Shaping a minibinder against a DUF4258 protein

A phenylalanine ends the target chain, at the tip of a loop bordering a site of strands and helical arginines. The target is a DUF4258 domain-containing protein from Alphaproteobacteria, and the binder is a 70-residue minibinder with two helices. Every structure and binding effect here is computed, and none is measured.

Target sequence: MNLTHHAAARIQQRGIPYAAVDAILAYGCRRRHDGADVYFLDKKARARMAQAMGKKSYSKLERSLNSYLVVADDGAVITAAHRLGRLKF

Starting binder: SREELEYVRLELSAVRAQIREAYRELARYGATVAQLSGENRQGLRNLQQEARNLEREIRRLEREIRAAQQ

The predicted pose of the binder on its target:
Amino acid sequence: MNLTHHAAARIQQRGIPYAAVDAILAYGCRRRHDGADVYFLDKKARARMAQAMGKKSYSKLERSLNSYLVVADDGAVITAAHRLGRLKF
Amino acid sequence: SREELEYVRLELSAVRAQIREAYRELARYGATVAQLSGENRQGLRNLQQEARNLEREIRRLEREIRAAQQ
Repeated sequence: MNLTHHAAARIQQRGIPYAAVDAILAYGCRRRHDGADVYFLDKKARARMAQAMGKKSYSKLERSLNSYLVVADDGAVITAAHRLGRLKF
Repeated sequence: SREELEYVRLELSAVRAQIREAYRELARYGATVAQLSGENRQGLRNLQQEARNLEREIRRLEREIRAAQQ
């Protein structure tokens, strides 16, 4: 995992475990956005992750999996942040 | 640095896209921000504040780069 100093600071600030960043990179959906890629876990990706790592390990990370990553074209993770997810009323 | 400025600009673009998407979804449902769950309302407010923070950071970096070139 290639993190900028900027990304490392933001990840720590926001309380996002590095294991969650790794998981989003490994299992996440990629969406192109301007000059970067955004990675996030949808419902199917979370199910694949839970099956692959086991329920116990998955549940430890689950609260942090509502994050997204921004990845530059050179492969560096620029930042990680909490996403809104599905709107609820 | 110019590299840091580029990264912060990309981050701001991603944050703004999330905000735009949220408002597009509200419009699609014919709903307002007041009708969102408390969690979603706070999340949207946090994104808006983050966009403002990143805008300030960009202005700071731009000033630093200009100062270094003088």

Each variant makes substitutions in the template, the best binder so far, and only improvements are carried forward.

Weaker or stronger: the binder with Tyr29→Arg, replacing a first-helix ring that rests on target Phe89? Neither, by prediction. Arginine still lies against Phe89, which may be enough despite the like charge of target Arg86 nearby.

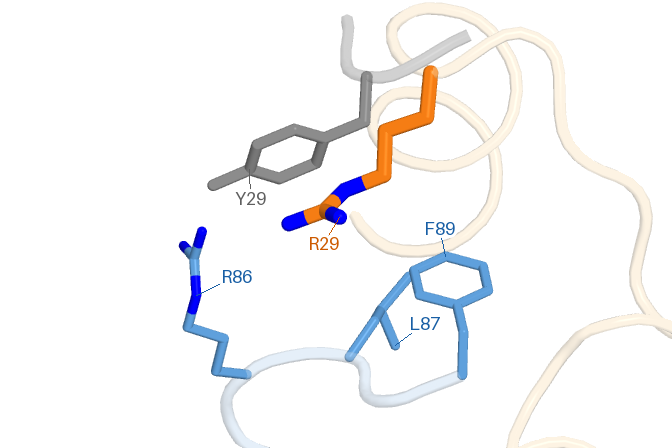
Tyr29→Arg is shown near target Arg86 and Phe89, with the old side chain gray, the new one orange and target residues blue. Each close-up shows one of several predicted models, with close polar atoms joined by dashes; the discussion ignores those that don't recur across predictions.

First-helix Tyr7 touches target Thr4, Ala72 and Ile78 and hydrogen-bonds to Asp74. Does Tyr7→Phe make the binder stickier? Yes, far stickier in the model, and this becomes the template. The ring now meets target Thr4, His6 and Ile78, and binder Glu3 no longer sits near the like-charged Asp74. A better-seated ring may explain the gain.

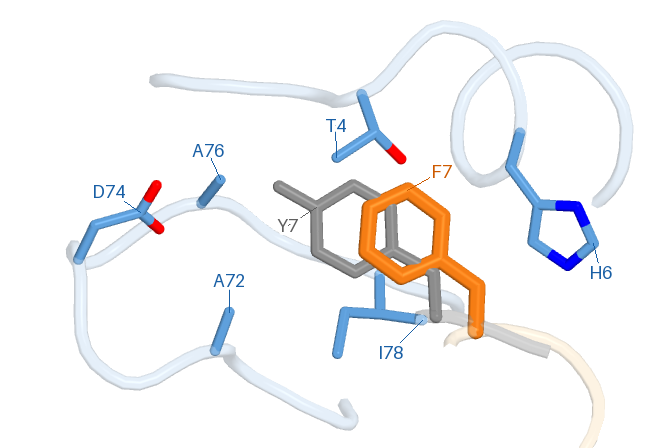
Tyr7→Phe is shown with target Thr4, His6, Asp74 and Ile78.

Would Phe7→Trp at that ring, together with Leu36→Asp where the binder's loop touches target Leu87 and Phe89, change binding? Yes, it is predicted to be far weaker. Trp7 loses target His6, Asp36 has no lasting contact, and binder Glu25 and Leu26 leave Leu87. Either the bulkier ring or the charge in a greasy patch could be responsible.

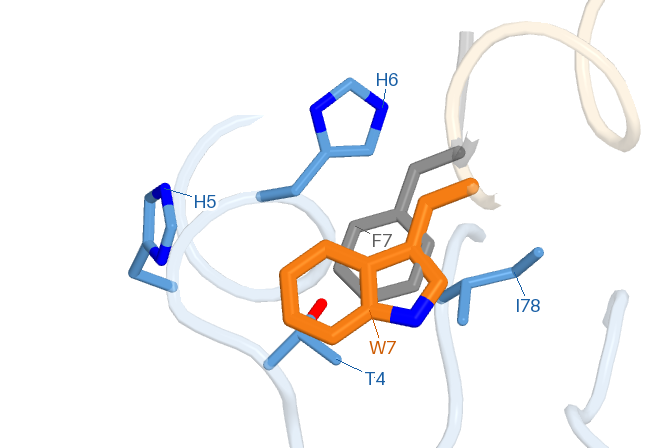
Phe7→Trp is shown with target Thr4, His6 and Ile78.

Second-helix Leu54 only grazes target Arg10. Does the Leu54→Tyr variant bind less or more avidly than the template? Far more avidly, by prediction, so Tyr54 joins Phe7 in the template. Tyrosine hydrogen-bonds to target Arg14, which leucine's side chain cannot do. That bond seems to outweigh losses elsewhere, including binder Glu11's salt bridge to Arg14 and binder Gln18's hydrogen bond to target Tyr68.

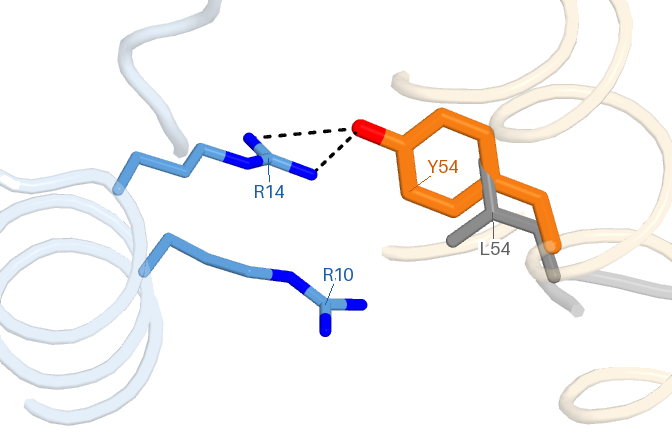
Leu54→Tyr is shown with target Arg10 and Arg14.

First-helix Leu10 lies against target Gly35 and Ala36. Does Leu10→Gly improve binding? No, predicted binding is far worse, and the binder cannot be placed reliably. Glycine probably both empties a hydrophobic contact and loosens the helix.

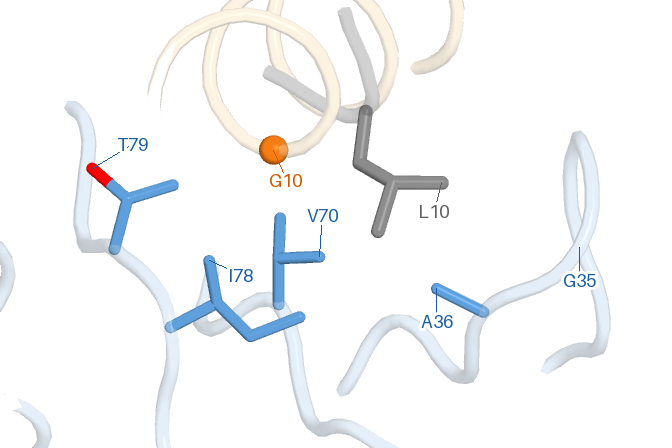
Leu10→Gly is shown with target Gly35, Ala36 and Val70.

First-helix Gln18 touches target Tyr68, while second-helix Asn40 meets target Leu84 and Leu87 and hydrogen-bonds to the Lys88 backbone. Does Gln18→Asp with Asn40→Arg retain, exceed or fall short of the template's binding? It falls far short in the model, which finds no convincing arrangement. A charge beside Tyr68 or a lost backbone bond could each be the cause.

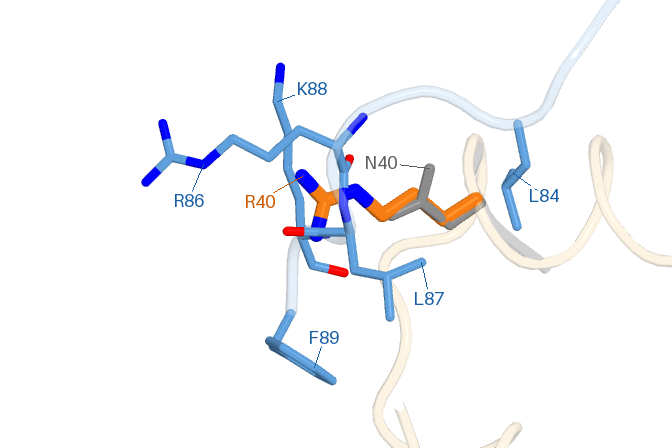
Asn40→Arg is laid onto the template's pose, near target Leu84, Leu87 and Lys88.

Weaker or stronger: the binder with Val8→Ala, trimming a first-helix residue that just brushes target His6 and Arg10? Weaker, by prediction. Alanine makes no lasting contact, though losing so faint a touch hardly explains the drop.

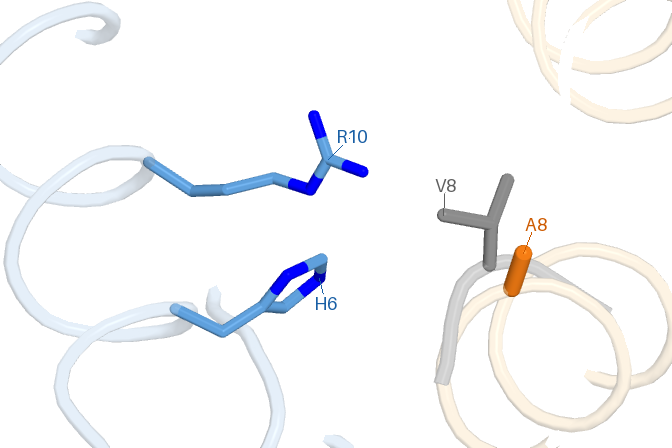
Val8→Ala is shown with target His6 and Arg10.

In the binder's loop, Ser37 nestles against target Lys88, and their backbones share a hydrogen bond. Does Ser37→Tyr make the binder stickier? No, it is modelled as far less sticky. Both contacts vanish, the binder shifts, and its Glu25 and Leu26 leave target Leu87. Such a close backbone approach probably has no room for a large ring.

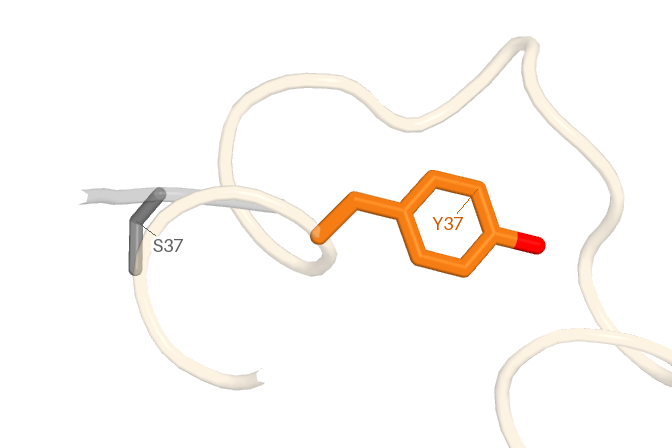
Ser37→Tyr is shown with the old binder laid onto the new pose.

Would Tyr54→Trp, replacing the hydrogen-bond partner of target Arg14, leave the binder holding on any differently? Yes, far more weakly, by prediction. Tryptophan leans on target Arg10 instead, the Arg14 bond disappears, and binder Glu57 loses its salt bridge to Arg10. This suggests that tyrosine's hydroxyl matters more than aromatic bulk.

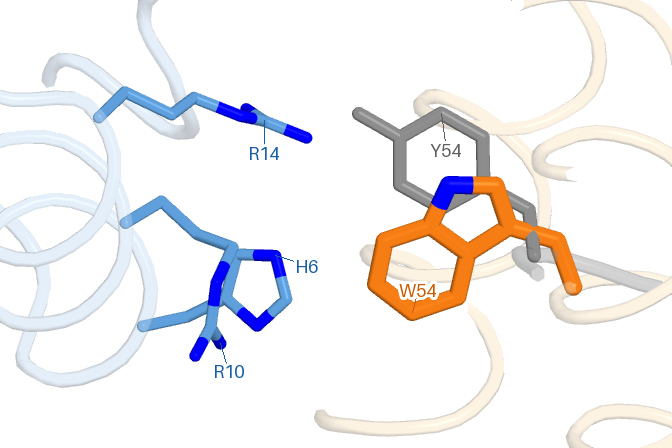
Tyr54→Trp is shown with target His6, Arg10 and Arg14.

First-helix Ala14 scarcely reaches target His33, Val38, Tyr68 and Val70. Does the Ala14→Leu variant bind less or more avidly? About equally, in the model. Leucine settles against His33, Val38 and Val70, but binder Leu10 leaves target Gly35 and Ala36, and binder Ser13 loses its backbone bond to His33. The gains and losses may cancel.

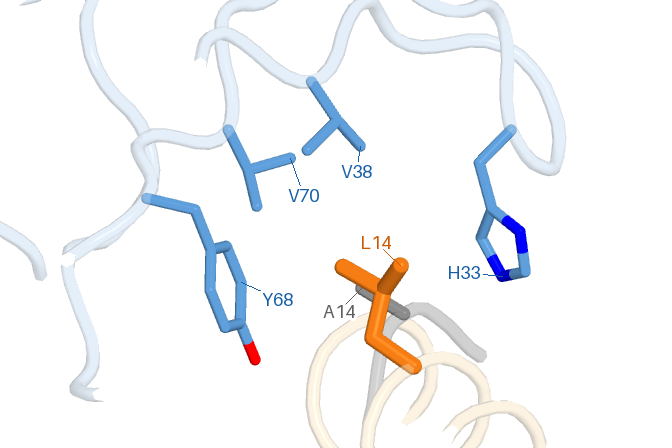
Ala14→Leu is shown with target His33, Val38, Tyr68 and Val70.

Does Phe7→Tyr, restoring the hydroxyl on the ring beside target Thr4, His6 and Ile78, improve binding? No, it is predicted to be roughly neutral, and Phe7 stays. Unlike the starting tyrosine, this one keeps phenylalanine's contacts and makes no bond to target Asp74. How the ring sits therefore seems more important than the hydroxyl itself.

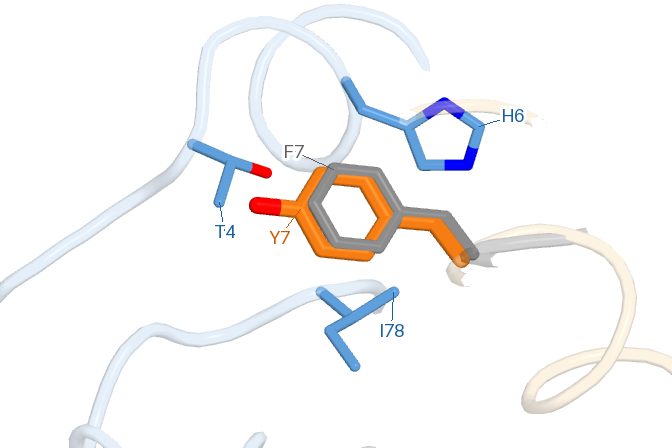
Phe7→Tyr is shown with target Thr4, His6 and Ile78.

First-helix Glu4 lightly brushes target His6. Does Glu4→Arg retain, exceed or fall short of the template's binding? It falls far short, by prediction. Arg4 finds no stable partner, and binder Glu50 loses its salt bridge to target Arg14. Positive charge may suit this arginine-bearing target helix poorly, but the local contacts do not settle it.

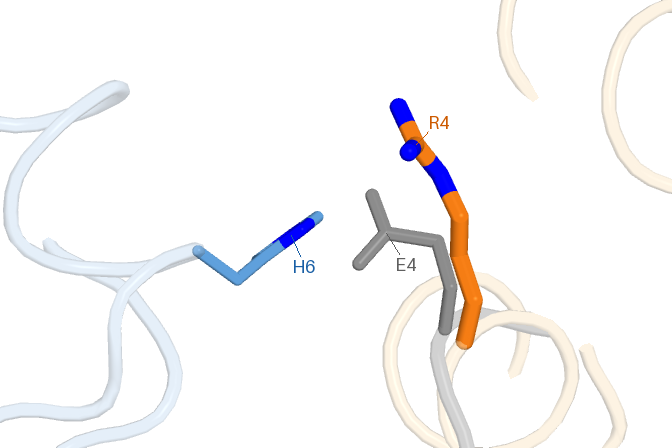
Glu4→Arg is shown with target His6.

First-helix Glu11 touches and hydrogen-bonds to target His6 and Thr79 and forms a salt bridge with Arg10, while second-helix Glu50 pairs with target Arg14. Weaker or stronger: the binder with Glu11→Asp and Glu50→Leu? Far weaker, in the model. Asp11 keeps the polar bonds but no longer packs against His6, Leu50 only skims Arg14, and binder Glu57 parts from Arg10. Shorter reach and lost charge pairing are both plausible causes.

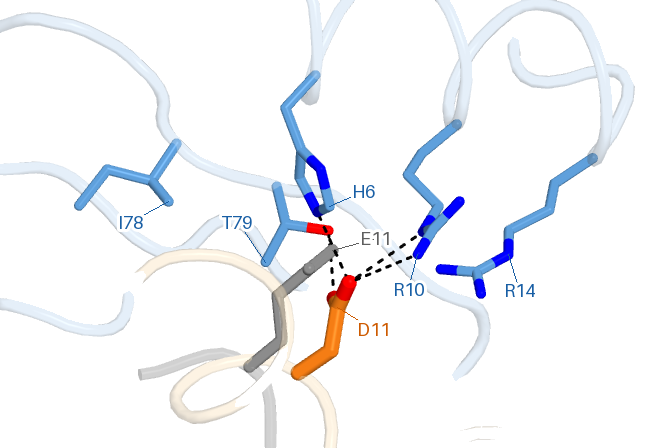
Glu11→Asp is shown with target His6, Arg10 and Thr79.

Does Ala17→Phe, enlarging a first-helix residue that rests on target His33, make the binder stickier? No, it is predicted to be about equally sticky. The ring also meets only His33, so its extra surface apparently goes unused.

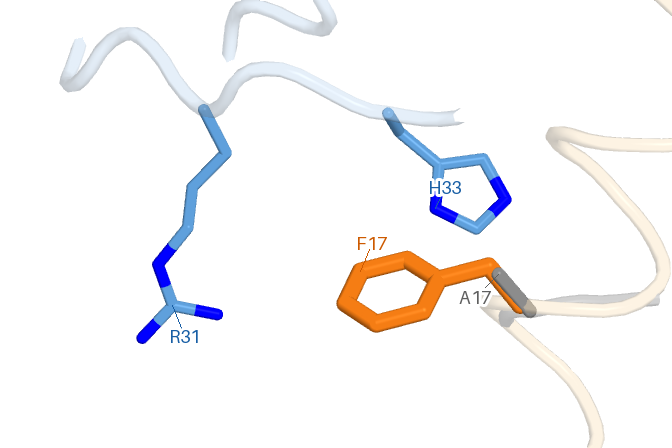
Ala17→Phe is shown with target Arg31 and His33.

Binder Phe7 covers target Thr4, His6 and Ile78, while first-helix Arg20 grazes target His33. Would Phe7→Asn with Arg20→Phe change binding? Yes, computed binding is far weaker. Asn7 keeps only Ile78, and Phe20 has no regular partner. Losing the ring at position 7 is a plausible cause, though the substitutions are not tested apart.

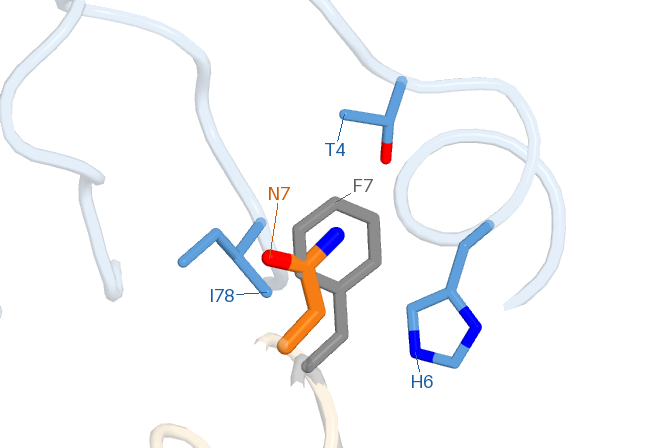
Phe7→Asn is shown with target Thr4, His6 and Ile78.

Does the Glu11→Thr variant, altering the link to target His6, Arg10 and Thr79, bind less or more avidly? Far less avidly, by prediction, and no trustworthy bound position emerges. Threonine is short and uncharged, so it probably cannot sustain that polar network.

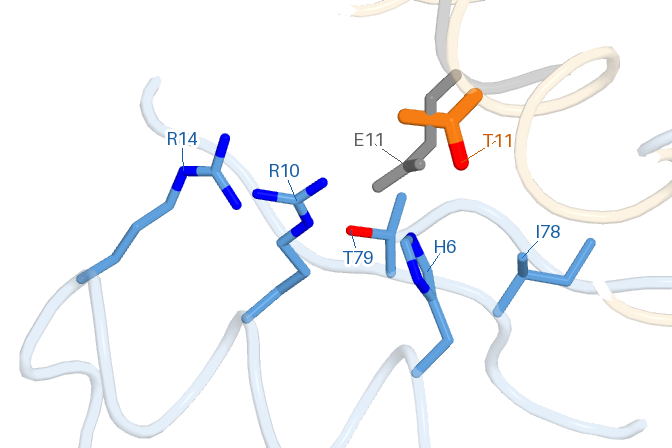
Glu11→Thr is shown with target His6, Arg10 and Thr79.

Binder Ala14 hovers at the edge of contact with the target's strands, and binder Gln18 leans on target Tyr68. Does Ala14→Val with Gln18→Leu improve binding? Yes, predicted binding improves, and both enter the template. Val14 fits against target His33, Val38 and Tyr68, Leu18 keeps the Tyr68 contact, and binder Leu10 trades target Gly35 for Val70. Better hydrophobic coverage is the likely reason, but neither substitution can be credited alone.

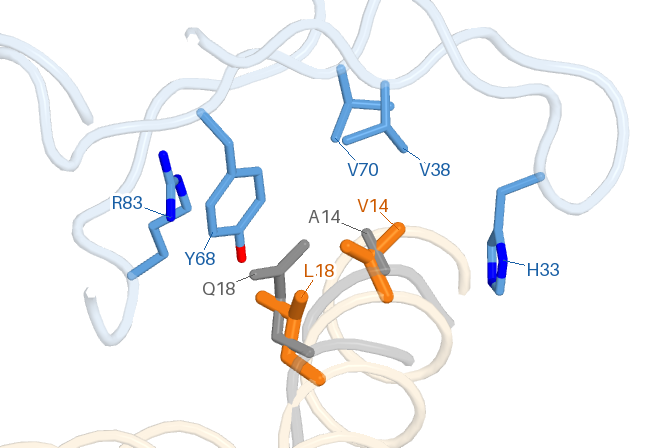
Ala14→Val and Gln18→Leu are shown with target His33, Val38 and Tyr68.

Second-helix Glu57 forms a salt bridge with target Arg10. Does Glu57→Asn retain, exceed or fall short of the template's binding? It retains it in the model, and Glu57 stays. Asparagine makes no persistent contact, so this bridge looks dispensable, perhaps because binder Glu11 also pairs with Arg10.

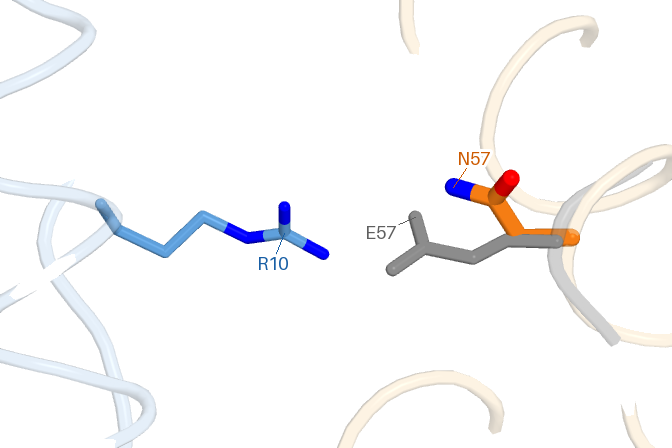
Glu57→Asn is shown with target Arg10.

Weaker or stronger: the binder with Phe7→Ile and Glu11→Leu, replacing both the ring on target Thr4, His6 and Ile78 and the acid bonded to His6, Arg10 and Thr79? Far weaker, by prediction. Ile7 loses its footing, and binder Tyr54 loses its bond to target Arg14. Leu11 touches target His6, Val70, Ile78 and Thr79, but this packing apparently cannot make up for the missing ring and polar bonds.

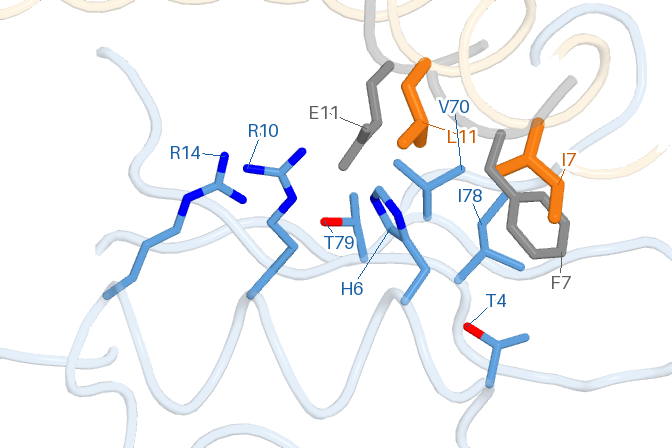
Phe7→Ile and Glu11→Leu are shown with target Thr4, His6, Arg10, Ile78 and Thr79.

The best design carries Tyr7→Phe, Ala14→Val, Gln18→Leu and Leu54→Tyr. It is predicted to bind far better than the start, with a confidently modelled interface.

Final binder: SREELEFVRLELSVVRALIREAYRELARYGATVAQLSGENRQGLRNLQQEARNYEREIRRLEREIRAAQQ

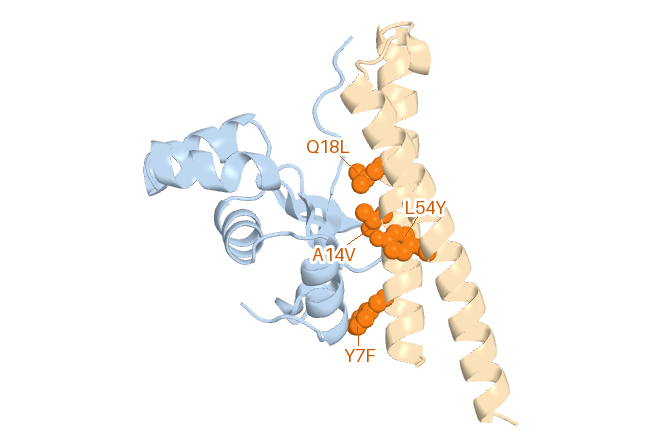
The final complex shows the target in pale blue and the binder in pale orange, with side chains that differ from the start as orange spheres.

Around the target's helix, the predictions favor a six-membered ring at binder position 7, seated on target Thr4, His6 and Ile78. They also favor glutamate at 11 for target His6, Arg10 and Thr79, and tyrosine at 54 for target Arg14, probably helped by binder Glu50. Over the strands they favor hydrophobic side chains, with leucine at 10 and the pairing of valine at 14 with leucine at 18. Along the target's terminal loop they favor a small serine at 37, while binder Leu36 and Asn40 look worth keeping, though each is changed only alongside another substitution.

Binder positions 17, 29 and 57 tolerate the replacements tried. The predictions discourage glycine at 10, threonine at 11, alanine at 8, arginine at 4, tyrosine at 37 and tryptophan at 54.